Substitutions in a minibinder directed at RNA polymerase subunit H

The target is DNA-directed RNA polymerase subunit H from the TACK group, or possibly one domain of it: MNVEESLMVPKHEIVSEEEKAELIRRYGPLDLFPKILASDPMVERLGAKPGDLIRIYRDEGIYYRYVVGERRYQG

Starting binder: QSKKKLKKAPAKDIKKLIKILKKKFKKVLKKEKKKAKNAPPGEIYDFEKAERYFNKKTKEIEKKGDGDLEALSKAFNAAMLGITGQPVLYDLSQ

Computed backbone of the complex, before any changes:
Amino acid sequence: MNVEESLMVPKHEIVSEEEKAELIRRYGPLDLFPKILASDPMVERLGAKPGDLIRIYRDEGIYYRYVVGERRYQG
Amino acid sequence: QSKKKLKKAPAKDIKKLIKILKKKFKKVLKKEKKKAKNAPPGEIYDFEKAERYFNKKTKEIEKKGDGDLEALSKAFNAAMLGITGQPVLYDLSQ
Repeated sequence: MNVEESLMVPKHEIVSEEEKAELIRRYGPLDLFPKILASDPMVERLGAKPGDLIRIYRDEGIYYRYVVGERRYQG
Repeated sequence: QSKKKLKKAPAKDIKKLIKILKKKFKKVLKKEKKKAKNAPPGEIYDFEKAERYFNKKTKEIEKKGDGDLEALSKAFNAAMLGITGQPVLYDLSQ
């Protein structure tokens, strides 16, 4: 049963390229942003790809996540 | 390039402000690390990278010695975004 999951899912959207550029200018490189895997079900549902920035609307405010590929680079 | 960062502070004021901001950053970092234990799957924070970034930038600002408040504000805001995920801007001009 996934009623709680359905009720708790905040809105996600892909940040426009124009707004993404502004965020980079203001806050620095995307590599500092918290990340989300491209394989995440929500990322796939949005059609977001590595390199995209996602905005999440939560009760306490807006959050950003940088979409990245598989975390296999720590070898 | 007529505009090097024009907002400057005496070196002793910059050191004091860095100390204050580092204390604030560490406090928020501790809270965010506790929250991350319950974070939704798939959300990835690199707390160490954010902390390392802030320490590096504050050392560079102190070494340069020109009191660059804009650089300090940007470094702090970037580090805070990295640990909170939220685009909160601290206004150091006040």

All structures and binding effects described here are computed, not measured.

1. The predicted affinity conferred by Y45->F + A78->Q + L81->Y trails that of the starting binder, the initial template. Loop residue F45 still lies against target P34 but lacks the hydroxyl that bonded to target R65. In helix 3, Q78 reaches target Y27 and G28, while Y81 trades target F33 for P34 and a hydrogen bond to the Y64 backbone. Binder K49 and N77 lose contact with target L32 and Y27, respectively. These losses may outweigh the gains, although no single change can be blamed.

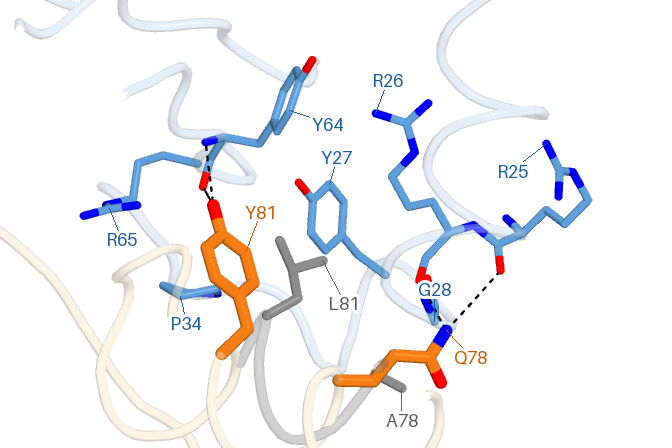
L81->Y and A78->Q near target Y27, G28, P34 and Y64, with old side chains in gray, new ones in orange and target residues in blue. These views use one predicted model apiece and draw its polar contacts as dashes; the discussion ignores those that don't recur across predictions.

2. Against the template, E43->Q + Y53->F + L81->I is predicted to leave binding about the same. Loop residue E43 forms salt bridges with target R58 and R65, whereas neutral Q43 only hydrogen-bonds to R65. F53, in helix 2, still meets target L32, and I81 retains target Y27 and F33. The preserved hydrophobic contacts may explain the tolerance. The template is kept.

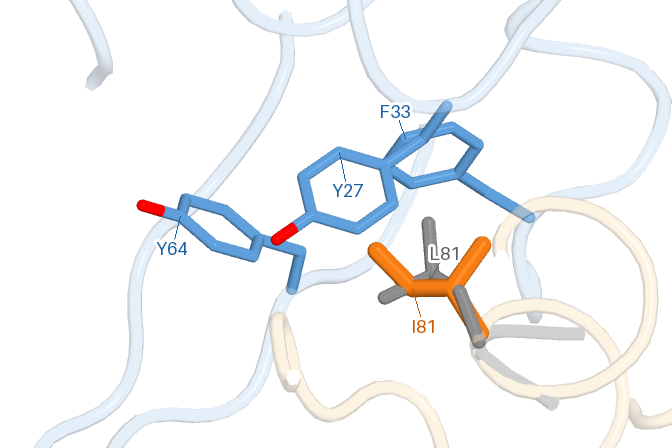
L81->I beside target Y27, F33 and Y64.

3. After K49->G + L81->Q + P87->V, the binder is predicted to bind more loosely. Glycine in helix 2 gives up the salt bridge to target D31 and the contact with L32. Polar Q81 keeps target F33 but loses Y27, and loop residue V87 touches target Y27 and Y64 without the backbone hydrogen bond that P87 made to Y27. Any of these losses could contribute, and the mutant is discarded.

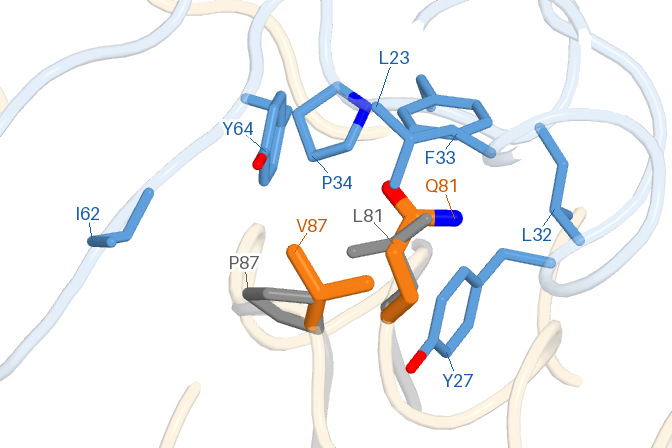
P87->V and L81->Q with target Y27, F33, Y64 and neighboring residues.

4. If E43->D + A50->S + Y53->L is engineered into the template, the target is expected to find it an essentially unchanged partner. The shorter D43 pairs with target R65 but no longer with R58. In helix 2, S50 loses a marginal contact with target L32, and L53 only grazes that leucine. Binder K49 also sits less snugly against target D31 and L32. These contacts seem to have some slack, and the template stands.

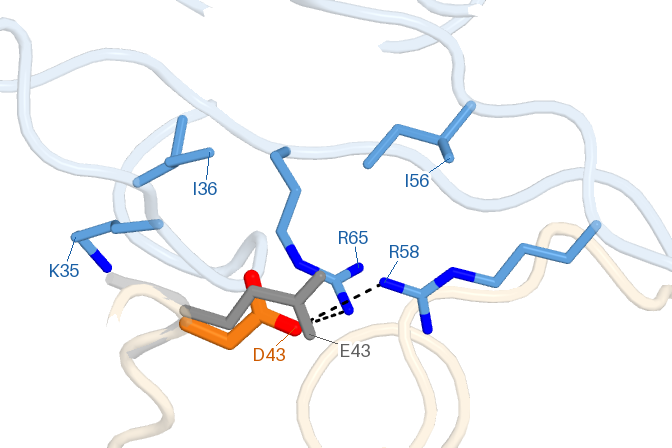
E43->D near target K35, R58 and R65.

5. The predicted affinity conferred by G82->A exceeds that of the template. Glycine at this helix 3 position only skims target L32 and P34, whereas the alanine methyl group rests against L32. Alanine also favors a helix more than glycine does, so both filling space and steadying the fold may help. Although binder K49 makes less close contact with target D31, their salt bridge persists. This mutant becomes the template.

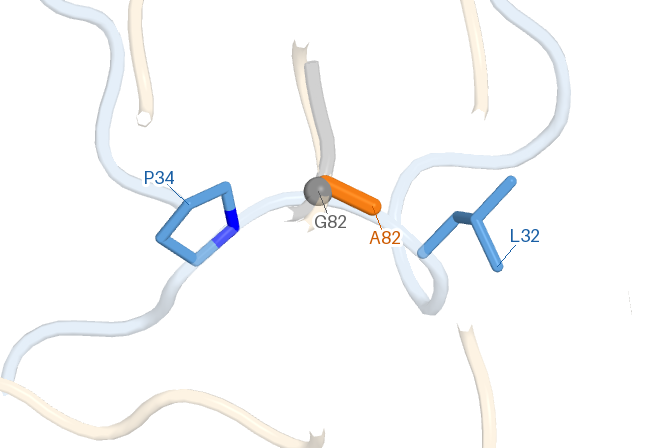
G82->A beside target L32 and P34.

6. Against the new template, Y53->W + L81->I + Q86->I is predicted to make a much poorer binder. W53 still meets target L32, and I81 still meets target Y27 and F33. Loop residue I86 stays against target Y63 but cannot make the hydrogen bond that Q86 forms with it. Because I81 was tolerated in mutant 2, suspicion falls on the bulky tryptophan or the lost polar group, though that comparison involves an earlier template. The contacts alone do not account for so large a drop, and the changes are rejected.

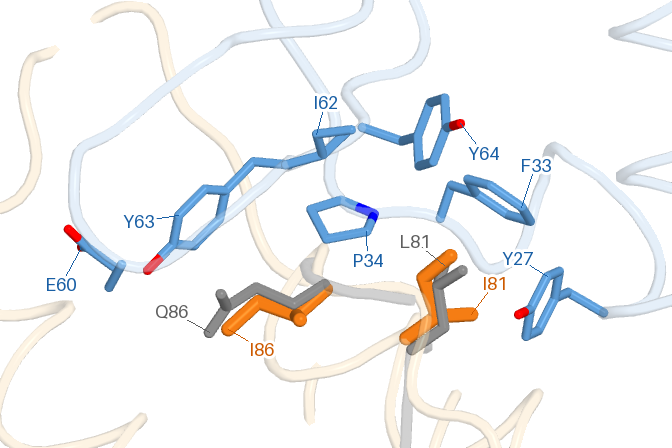
L81->I and Q86->I with target Y27, F33, Y63, Y64 and their neighbors.

7. After P10->S, the binder is expected to bind as before. Neither proline nor serine at this loop position has a lasting contact with the target. Elsewhere, binder I44 loses contact with target Y73, at no evident cost. The template is retained.

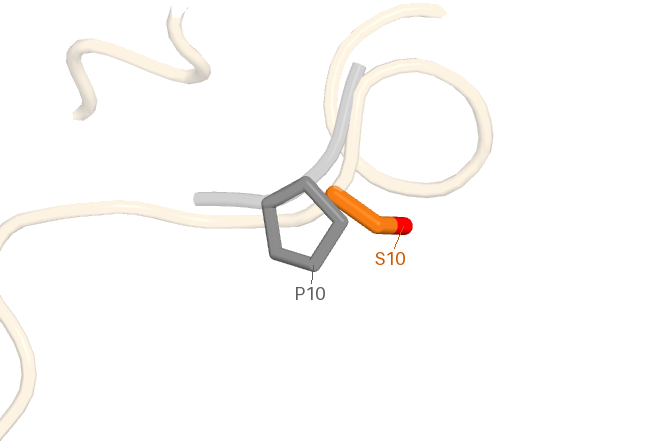
P10->S, with no target residue near enough to be shown.

8. With E32->Q engineered in, the target is predicted to find the binder an unchanged partner. This helix 1 position does not engage the target as either glutamate or glutamine, which probably explains why removing its charge matters little. The change is not kept.

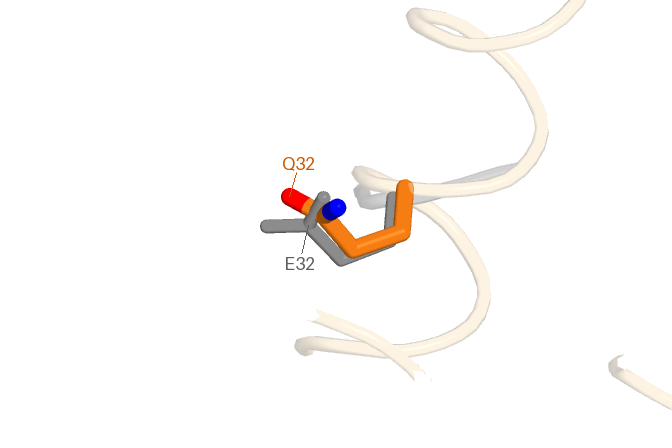
E32->Q, with no target residue within drawing range.

9. The predicted affinity conferred by K49->Y + K74->Y + G85->V falls far below that of the template. No reliable bound arrangement emerges, so the new contacts cannot be described. In the template, K49 pairs with target D31, K74 in helix 3 brushes target R26, and loop residue G85 forms a backbone-to-backbone hydrogen bond with target Y64. Tyrosine cannot supply the salt bridge, and a branched valine may disturb a backbone pairing that suits glycine. Neither explanation is tested separately, and the template stands.

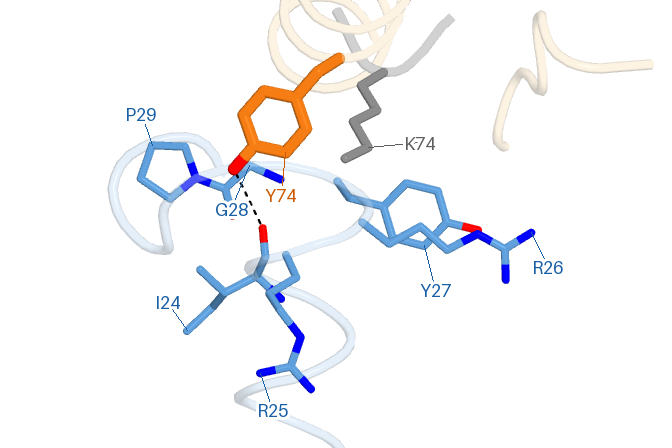
K74->Y beside the target segment from I24 to P29.

10. Against the template, P10->S + K63->A + A78->M is predicted to make a better binder. Position 10 and helix 2 position 63 stay clear of the target, and P10->S alone was neutral in mutant 7. A78 touches only target Y27, but the long, flexible M78 extends to G28, L32 and F33 as well. Filling this largely hydrophobic patch is the probable source of the gain, although a contribution from K63->A is not excluded. All three changes enter the template.

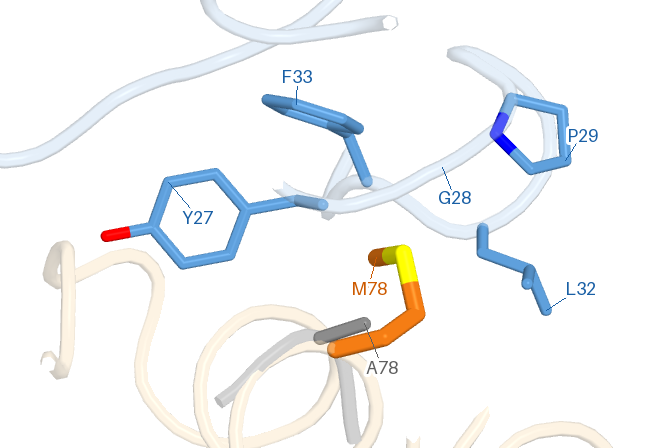
A78->M among target Y27, G28, P29, L32 and F33.

11. After L81->V, the binder is predicted to bind more loosely. Valine still touches target Y27 and F33, but binder P87 loses its contact with Y27. The smaller side chain probably fills the space beside these aromatic rings less completely than leucine, or the isoleucine of mutant 2. L81 is retained.

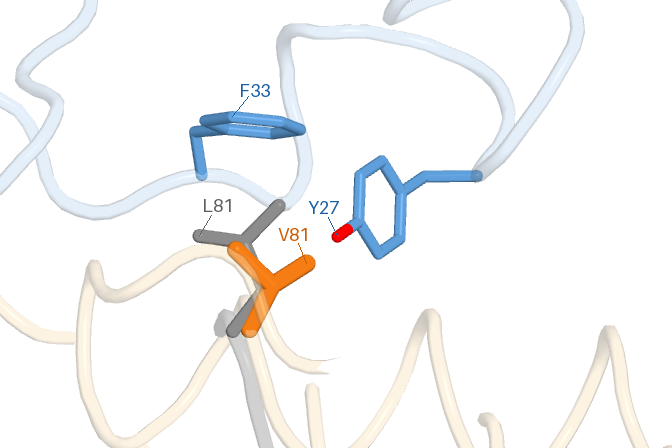
L81->V against target Y27 and F33.

12. If L81->M is introduced instead, the target is expected to find the binder about as tight a partner as the template. Methionine preserves the contacts with target Y27 and F33 and also reaches Y64. A nonpolar side chain of roughly leucine's size seems sufficient, and the extra reach brings no clear benefit. The template again keeps L81.

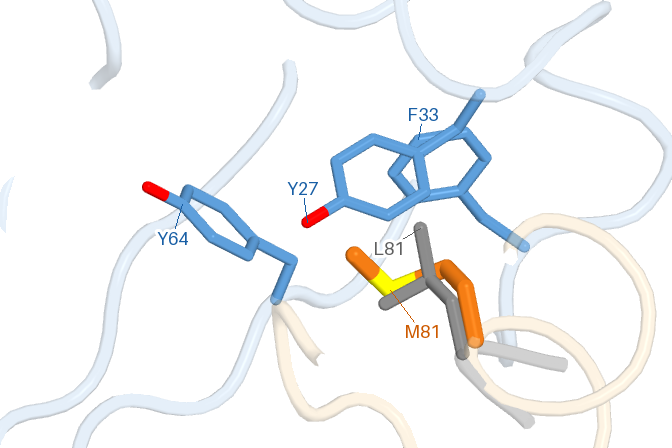
L81->M with target Y27, F33 and Y64.

13. The predicted affinity conferred by M78->I trails that of the template. Isoleucine keeps target Y27 and G28 but, being shorter and branched near the backbone, misses L32 and F33. Alanine and glutamine at this position also fail to settle against those two residues. This isolated change supports the inference that methionine helps by spanning the patch, and M78 stays.

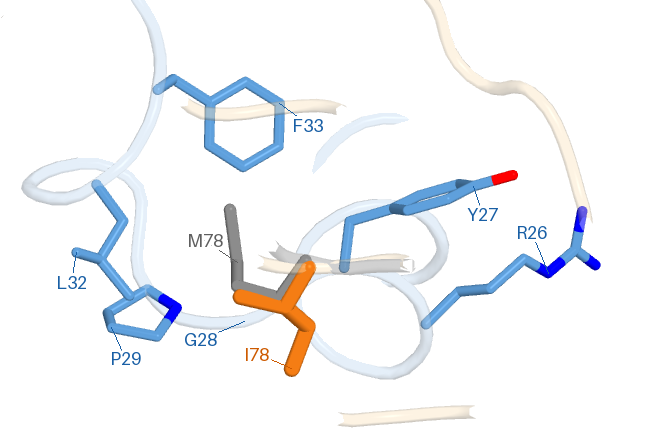
M78->I near target Y27, G28, L32 and F33.

14. Against the template, D13->N + I14->M + K57->R is predicted to yield a better binder. Positions 13 and 14 lie in helix 1 and position 57 in helix 2, and none holds a contact with the target before or after. The interface contacts therefore do not explain the gain. An effect on the binder's fold or overall charge is possible but cannot be assigned to one change. All three are carried forward.

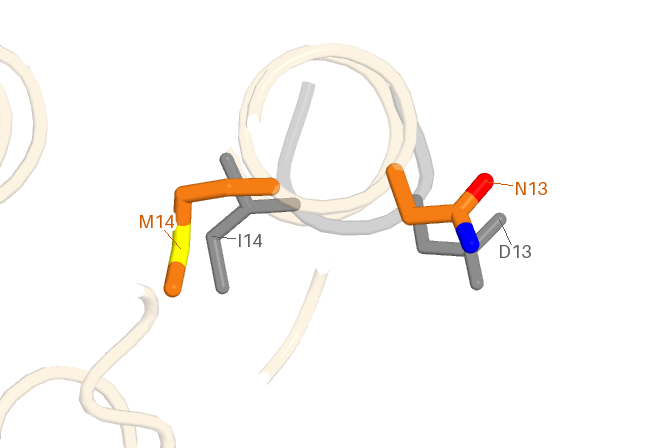
D13->N and I14->M, with no target residue close enough to appear.

15. After I44->Y, the binder is expected to bind much as before. Like isoleucine, tyrosine at this loop position lies against target K35 and L37 and keeps the backbone-to-backbone hydrogen bond with K35. It also reaches target V68 and R71 and bonds to the R72 backbone. Binder P41 gains a backbone hydrogen bond to target R71, and binder E43 meets target I36. The broader footprint brings no clear advantage, perhaps because contacts near the target's chain end are loosely held. I44 is retained.

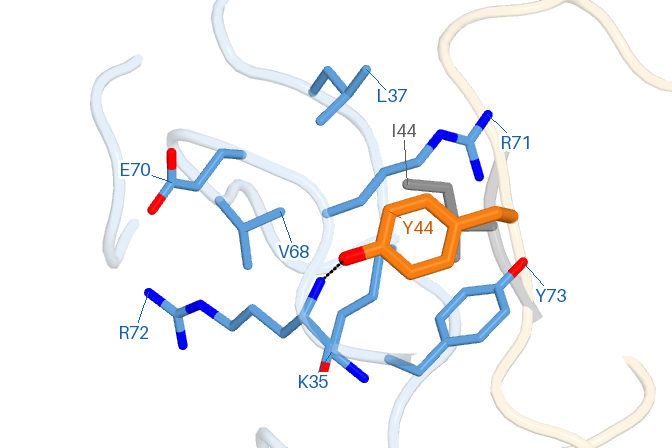
I44->Y with target K35, L37, V68, R71 and R72 among the surrounding residues.

16. With P41->I + K74->N + L81->F engineered in, the target is predicted to find the binder a looser partner. Loop residue I41 loses proline's slight contact with target D40. N74 gives up both the contact with target R26 and the hydrogen bond to the R25 backbone that K74 makes in this template. F81 adds target P34 and Y64, but binder Y45 loses P34 and binder M78 loses target F33. The ring may displace its neighbors, although the accompanying changes leave the cause unresolved. The mutant is set aside.

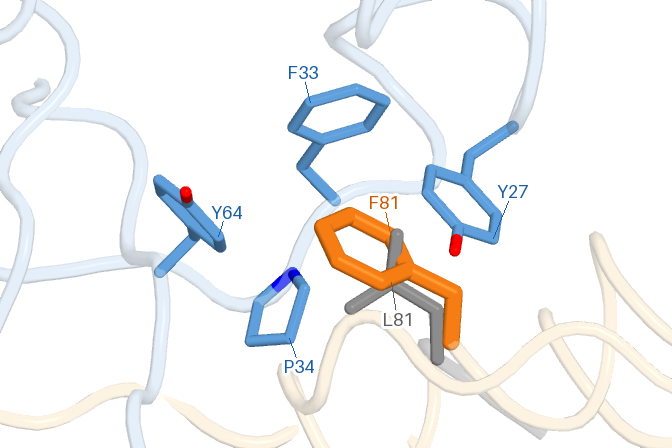
L81->F among target Y27, F33, P34 and Y64.

17. The predicted affinity conferred by E43->K roughly equals that of the template. Lysine removes the salt bridges to target R58 and R65 and puts a positive charge near R58. Together with the glutamine and aspartate variants, this suggests that these ion pairs contribute little to the predicted affinity, as is common where water competes for charged groups. E43 is kept.

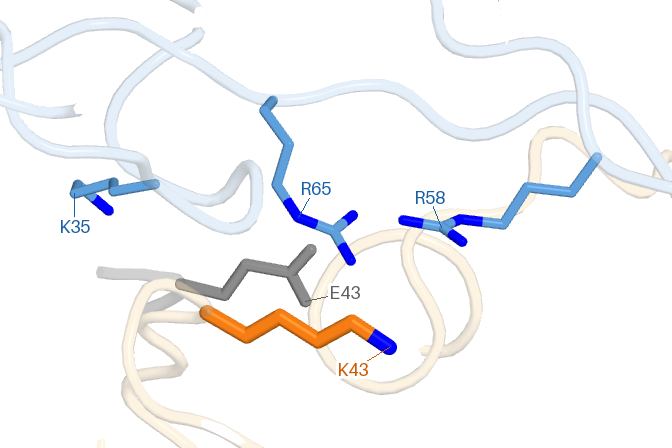
E43->K near target K35, R58 and R65.

The best design overall is mutant 14, which is predicted to bind far better than the starting binder and has a confidently modelled interface. It carries P10->S + D13->N + I14->M + K57->R + K63->A + A78->M + G82->A.

Final binder: QSKKKLKKASAKNMKKLIKILKKKFKKVLKKEKKKAKNAPPGEIYDFEKAERYFNKRTKEIEAKGDGDLEALSKAFNMAMLAITGQPVLYDLSQ

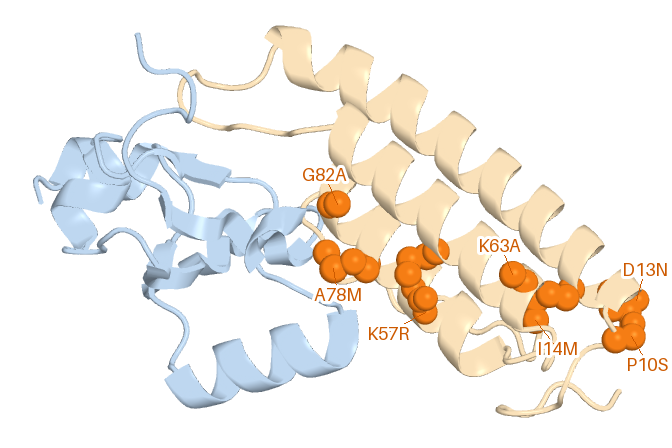
The final complex, with the target in pale blue, the binder in pale orange and side chains that differ from the start as orange spheres.

The predictions favor a binder whose helix 3 fits closely over target Y27, G28, L32 and F33. They favor a long, flexible, nonpolar methionine at binder position 78, leucine or methionine at 81, and alanine over glycine at 82. Isoleucine at 78 and valine at 81 are best avoided. Aromatic or polar residues at 81 occur only in poorer mutants, though always with other changes.

Around this center, the favored design keeps the backbone hydrogen bonds from binder I44 to target K35 and from binder G85 to target Y64. It also keeps Y45 for target P34 and R65, K49 for target D31, K74 for target R25 and R26, and Q86 and P87 for target Y63 and Y64. The case for these side chains is less direct, since they were replaced only in combination. Binder position 43 tolerates either charge, position 53 accepts phenylalanine or leucine in the combinations tried, and a larger residue at 44 adds contacts without a predicted gain. Changes away from the interface can help, but the clearest predicted preference is for nonpolar side chains sized to fit the patch around target Y27, L32 and F33.